# Tuning a minibinder against a Lactobacillaceae chaperone

A helical surface that mixes methionines and leucines with glutamines and acidic side chains poses two problems at once. A binder must cover the oily patches while leaving the polar groups between them either water or a hydrogen-bonding partner. The target here, a molecular chaperone from Lactobacillaceae (possibly a single domain of it), presented such a surface to a 67-residue minibinder.

Target sequence: MKINISQLGLKKKSVDIKNTVKVVNQATKLQILMLKMDKLQLDANSDPLDVMEKSQDATDAMTEFIQRVLKLSESDMDKVADNVTMEELSNFVGYVLARIQGLTEEQWQDTLKENEDEEDPKK

Starting binder: MLSPPSKKELQNLMYIYKAWIVAEEAIMKKHKKEIEETGSEAAKVALANATMWRDFFKKGLAKAQAQ

A model of the two together, with the target as the first chain:
Amino acid sequence: MKINISQLGLKKKSVDIKNTVKVVNQATKLQILMLKMDKLQLDANSDPLDVMEKSQDATDAMTEFIQRVLKLSESDMDKVADNVTMEELSNFVGYVLARIQGLTEEQWQDTLKENEDEEDPKK
Amino acid sequence: MLSPPSKKELQNLMYIYKAWIVAEEAIMKKHKKEIEETGSEAAKVALANATMWRDFFKKGLAKAQAQ
């Protein structure tokens, strides 16, 4: 399947991937990590240093996920780190996860249109 | 000296939760349509799984917003 990567600020605008078991497993590992992070946030006895380390691990895991699934070089990932905010990274990961789960590009674009809640009033 | 988790780190978690809620809801919509059209048992299982994840991320988002 062709994944749109224009959001990442690279010269390459798309990457072809196969929705293999290895790719699906990368998505599952990322979801499990987020489950573990949320449980720590819910535990009032959590050590603040431990929470900070796991928050950084979540960011690193998303970065590694993108690199492995899209087969991007270290140079490409350096450019991604210079070009995207954390919000943009999180939105892009959500996009890739949905595509791995079987959504088409059109279905995803329809989702984005349905989630637009602000429109500049024409006066 | 290390400070407690910053509001920036909590906000980053909120961005992740919001993005994944959007993704899981799109997945749910796909499987709801498959169930309506074919009655697929695999789609019923996939819908239940996506619904569990969506609800989990909604609870996490609400908790992060409350801090």

All structures and binding outcomes below were predicted by computation, and none was measured. Each variant was built on, and compared with, the best design so far, called the template.

Variant 1. V22N replaced a valine in the binder's first helix that rested against the target's Trp108. Predicted affinity decreased sharply. The variant could not be placed reliably on the target, so its contacts were unknown. Asparagine is polar and forms helices poorly, which probably made it a bad substitute for a hydrocarbon beside an indole ring.

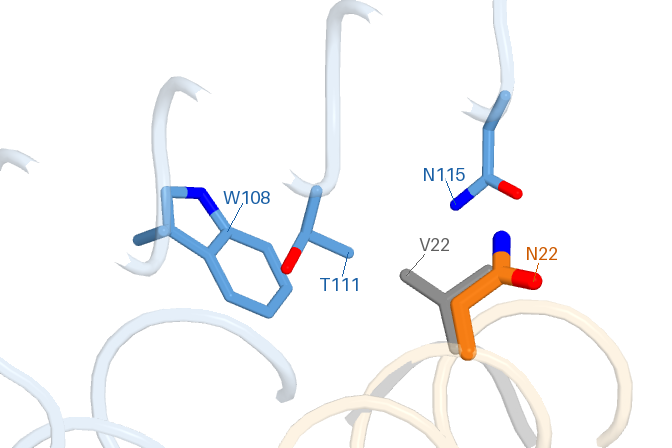
V22N laid onto the template's pose, with the old side chain in gray, the new one in orange and target residues Trp108, Thr111 and Asn115 in blue. Here and below, any dashes link polar atoms that lie close in one sampled model; the text goes by what most predictions agree on, which may be fewer bonds.

Variant 2. I27V shortened a first-helix isoleucine that touched the target's Gln101. The modelled interaction became much stronger, and this variant became the template. Val27 met both Ala98 and Gln101 of the target, while the binder's Glu24 gained a hydrogen bond to that glutamine. The binder's Trp20 also reached target Met62 and hydrogen-bonded to the backbone of target Ser90. Removing one carbon may have let the whole helix settle more snugly.

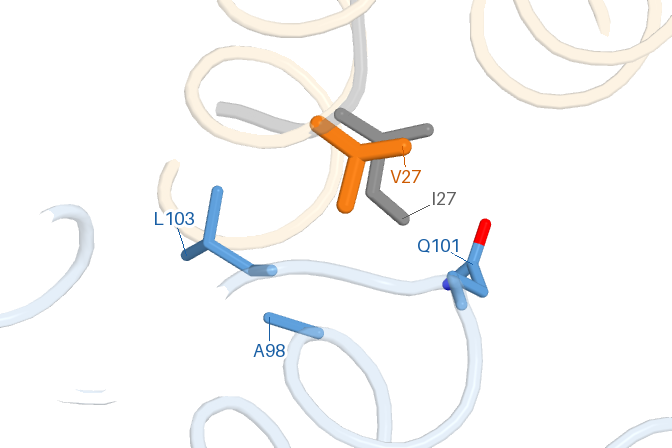
I27V beside target residues Ala98, Gln101 and Leu103.

Variant 3. V27Y/W53V changed both helices. Binder Val27 had touched target Ala98 and Gln101, and binder Trp53 had lain against target Gln31 and Ile32, hydrogen-bonding to the former. The pair caused a large decrease in predicted affinity. Tyr27 retained only the Gln101 contact, Val53 touched only target Leu35, and binder Trp20 lost target Met62. Crowding at position 27 was plausible, but its effect could not be separated from the loss of the indole.

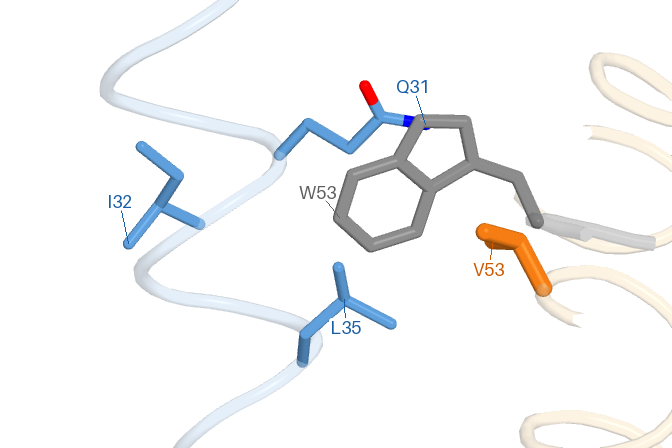
W53V with target residues Gln31, Ile32 and Leu35.

Variant 4. V27D put an acid in place of the valine that faced target Ala98 and Gln101. The modelled interaction was far weaker, and no dependable bound arrangement emerged. Aspartate is close to valine in size, so the likely problem was the cost of stripping water from a charge in a partly nonpolar spot.

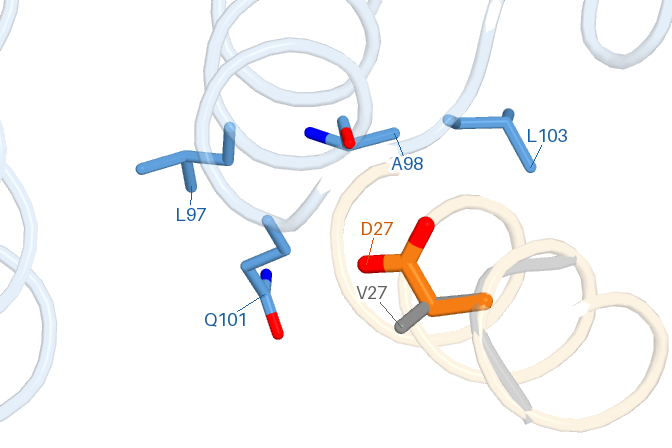
V27D laid onto the template's pose near target Leu97, Ala98, Gln101 and Leu103.

Variant 5. S6K/M14I altered two first-helix residues, neither in lasting contact with the target. Predicted affinity increased, and both mutations were carried forward. The new side chains also lacked persistent contacts in this model, but the binder's Glu9 now touched and hydrogen-bonded to target Ser55. An indirect adjustment of the helix was possible, though neither mutation could be credited alone.

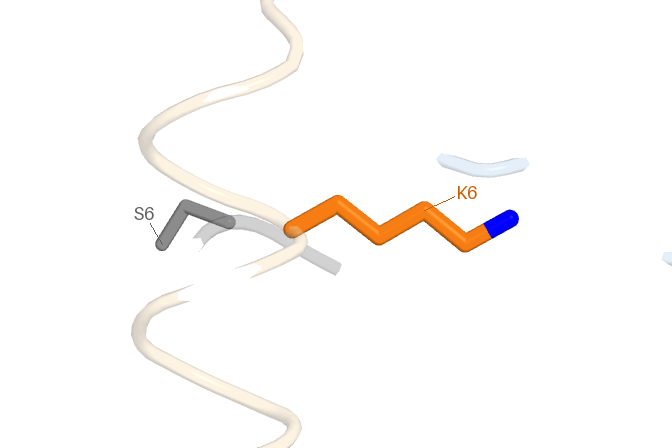
S6K on the binder, with no target residue near enough to draw.

Variant 6. E9A trimmed the first-helix glutamate that touched target Met52 and hydrogen-bonded to target Ser55. Predicted affinity stayed about level, and the template was retained. Ala9 lay against the target's Val51 and Met52, so nonpolar contact may have offset the lost hydrogen bond, or that bond may have been worth little.

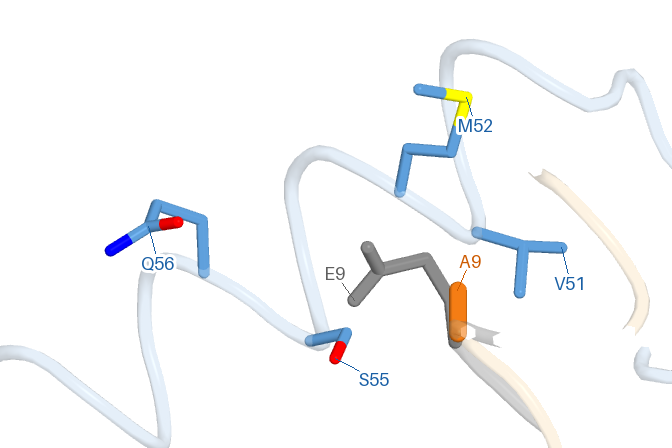
E9A among target residues Val51, Met52, Ser55 and Gln56.

Variant 7. A64G removed a methyl group late in the second helix, where alanine had no regular partner on the target. The modelled interaction weakened greatly. Gly64 formed a backbone-to-backbone hydrogen bond with target Leu42, but binder Trp20 lost its contacts with target Met62 and Val93 and its bond to Ser90. Glycine may have loosened the helix and shifted the binder, disturbing packing far from the mutation.

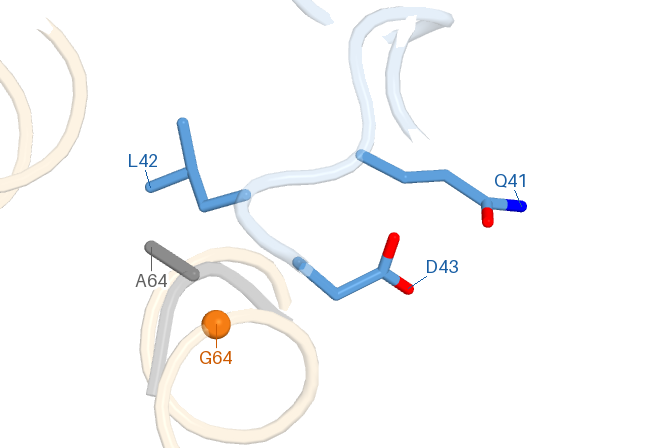
A64G near target residues Gln41, Leu42 and Asp43.

Variant 8. F56L exchanged a second-helix phenylalanine that leaned on target Leu35. The result was a stronger modelled interaction and a new template. Leu56 kept the same partner, while binder Glu9, Tyr17 and Trp20 gained contacts with target Gln41, Asp38 and Gln31, respectively, and a few other contacts disappeared. Removing the bulky ring perhaps allowed the first helix to sit better.

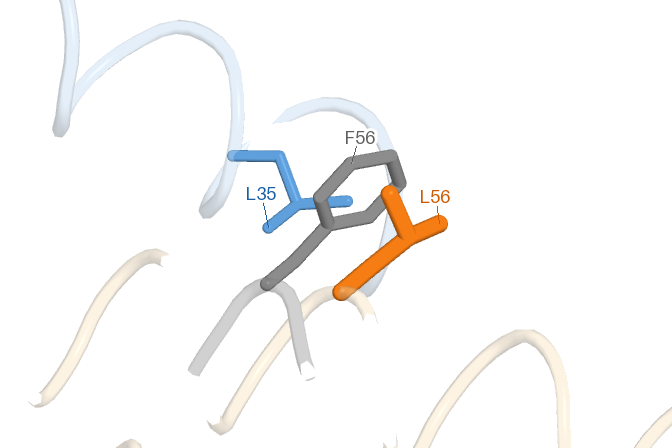
F56L next to target Leu35.

Variant 9. N49R lengthened and charged a second-helix residue that only grazed target Gln101. There was no appreciable change in predicted affinity, and the mutation was not kept. Arg49 found no stable partner on the target and probably pointed into solvent.

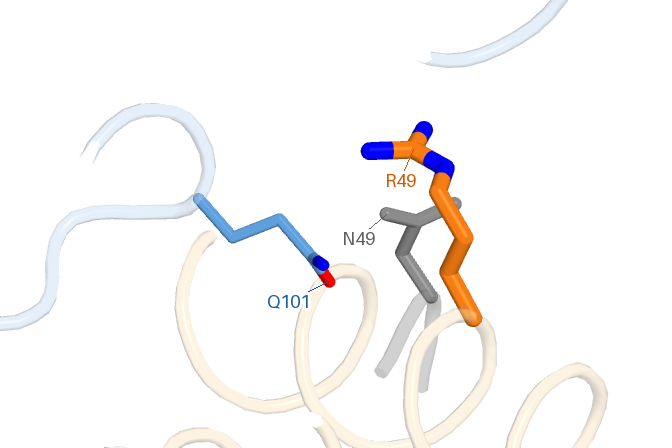
N49R with target Gln101.

Variant 10. L56G deleted the side chain resting on target Leu35. The modelled interaction remained about as strong, and leucine stayed in the template. Gly56 scarcely reached Leu35, and the contacts gained with F56L vanished, but binder Lys6 picked up target Ser46 and Pro48. This suggested that F56L had helped more by removing phenylalanine than by adding leucine.

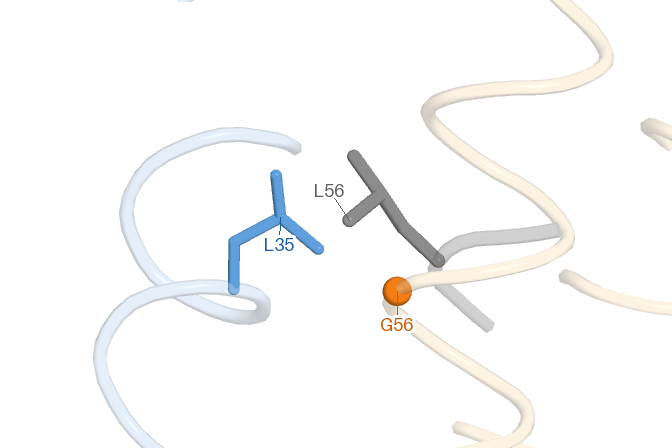
L56G opposite target Leu35.

Variant 11. W53L/L56G reduced two second-helix side chains that shared target Leu35. The tryptophan had also touched target Thr28 and hydrogen-bonded to target Gln31. Predicted affinity hardly moved, leaving the template in place. Leu53 still met Gln31 and Leu35 without the hydrogen bond, while Gly56 made only glancing contact. The indole therefore seemed dispensable, at least in this combination.

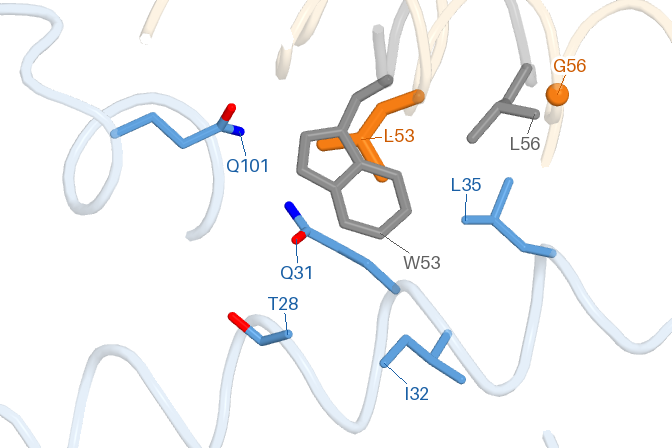
W53L/L56G with target Thr28, Gln31, Ile32, Leu35 and Gln101.

Variant 12. M1S/N49R changed the binder's first residue, which had no consistent target contact, along with the asparagine that brushed target Gln101. The modelled interaction was essentially unchanged, and neither mutation was adopted. Neither new side chain engaged the target steadily, as would be expected of peripheral positions.

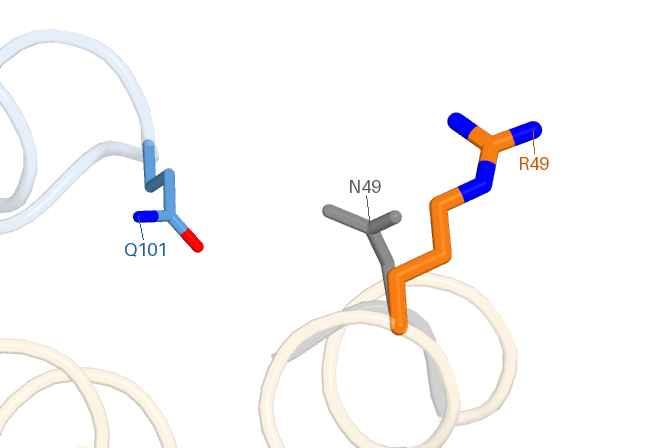
The N49R mutation of this pair, near target Gln101.

Variant 13. M1S alone replaced that unengaged terminal methionine. Predicted affinity matched that of the template, which was kept. Ser1 likewise held no lasting contact, and a new one between binder Lys6 and target Val51 brought no evident benefit.

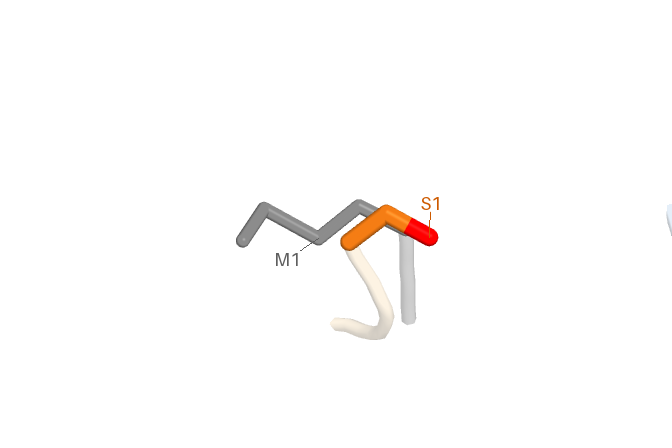
M1S, with no target residue within drawing distance.

Variant 14. E9Q neutralized the glutamate that now touched target Gln41 and Ser55 and hydrogen-bonded to the serine. The modelled interaction grew neither clearly stronger nor weaker, so glutamate remained. Gln9 kept both neighbours but bonded to the backbone of target Val51 instead. A negative charge appeared unnecessary here.

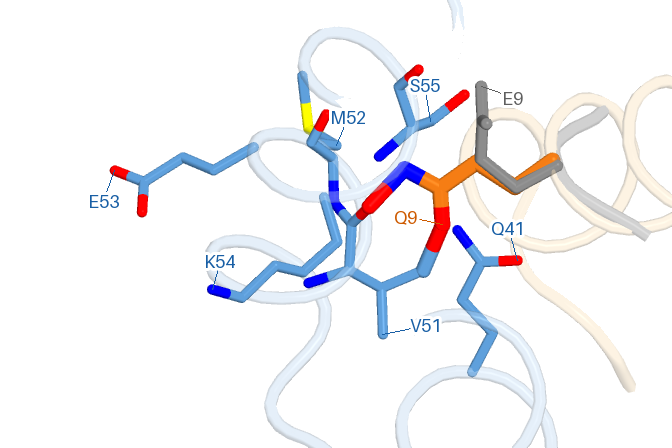
E9Q with nearby target residues, including Gln41, Val51 and Ser55.

Variant 15. E9A, this time on the template containing Leu56, cut back the same glutamate beside target Gln41 and Ser55. Predicted affinity held steady, and the template stood. Ala9 touched only Gln41. Together, the substitutions at this position implied that the hydrogen bond to Ser55 contributed little.

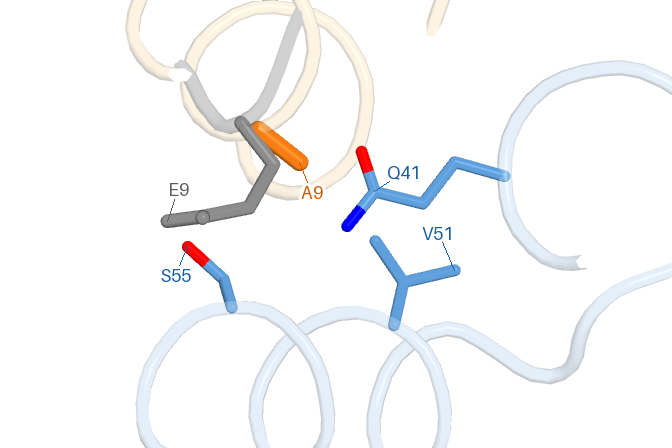
E9A beside target Gln41, Val51 and Ser55.

Variant 16. K6I/A23I placed two isoleucines in the first helix. In this template, binder Lys6 touched target Leu42 and hydrogen-bonded to the backbones of target Gln41 and Asp43, while binder Ala23 sat against target Gly94. Predicted affinity decreased, and the pair was dropped. Ile6 lost those bonds and lay against target Leu42, Ser46 and Val51. Ile23 added target Ala98 and Trp108, but binder Asn12 and Tyr15 lost target Met86. Bulk at position 23 may have levered the helix away, although the lost hydrogen bonds could also have been responsible.

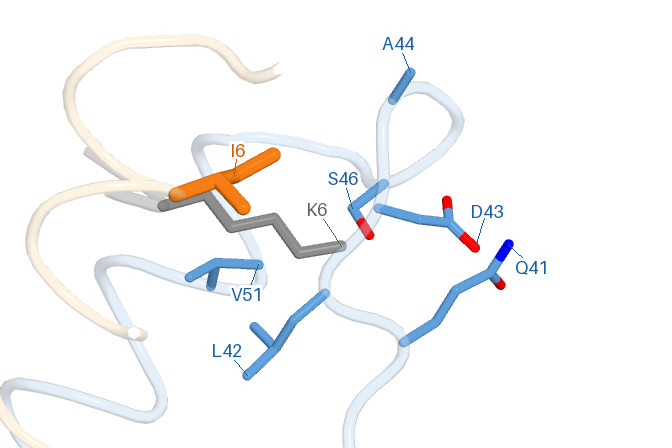
K6I with target Gln41, Leu42, Asp43, Ala44, Ser46 and Val51.

The best design overall was variant 8, carrying S6K/M14I/I27V/F56L, with a predicted affinity far above that of the starting binder.

Final binder: MLSPPKKKELQNLIYIYKAWIVAEEAVMKKHKKEIEETGSEAAKVALANATMWRDLFKKGLAKAQAQ

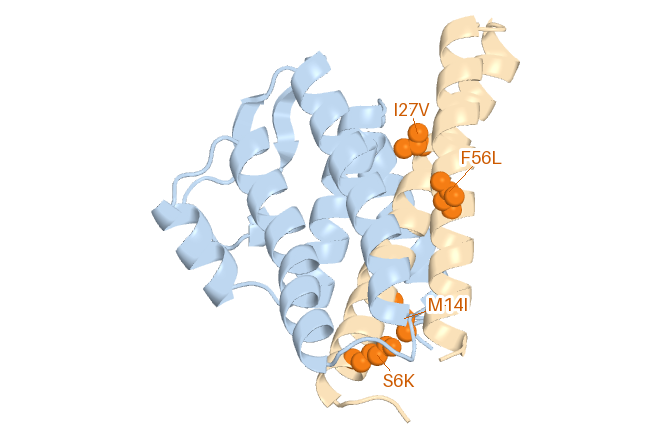
The final complex, with the target in pale blue, the binder in pale orange and the side chains changed by S6K/M14I/I27V/F56L as orange spheres.

The predictions favored a binder whose first helix supplied a nonpolar core. Its Ile16 and Trp20 shared the target's Met34 and Met62, with Trp20 extending to target Leu30, Val93 and Leu97. Around them, binder Glu24 hydrogen-bonded to target Gln31 and Gln101, and binder Lys29 paired with target Glu114. These binder residues were never mutated, so their importance was inferred from contacts alone.

Among the binder positions varied, the predictions favored a compact nonpolar valine at 27, valine over asparagine at 22, leucine over phenylalanine at 56 and alanine over glycine at 64. Lys6 and Ile14 were favored as a pair, while positions 1, 9 and 49 were tolerant, as was 53 when leucine accompanied Gly56. The changes to avoid were an acid at 27, a polar amide at 22 and glycine at 64. Less certainly, since the evidence came from paired mutations, the same went for large side chains at 23 and 27, where the target's small Gly94 and Ala98 seemed to invite a close approach.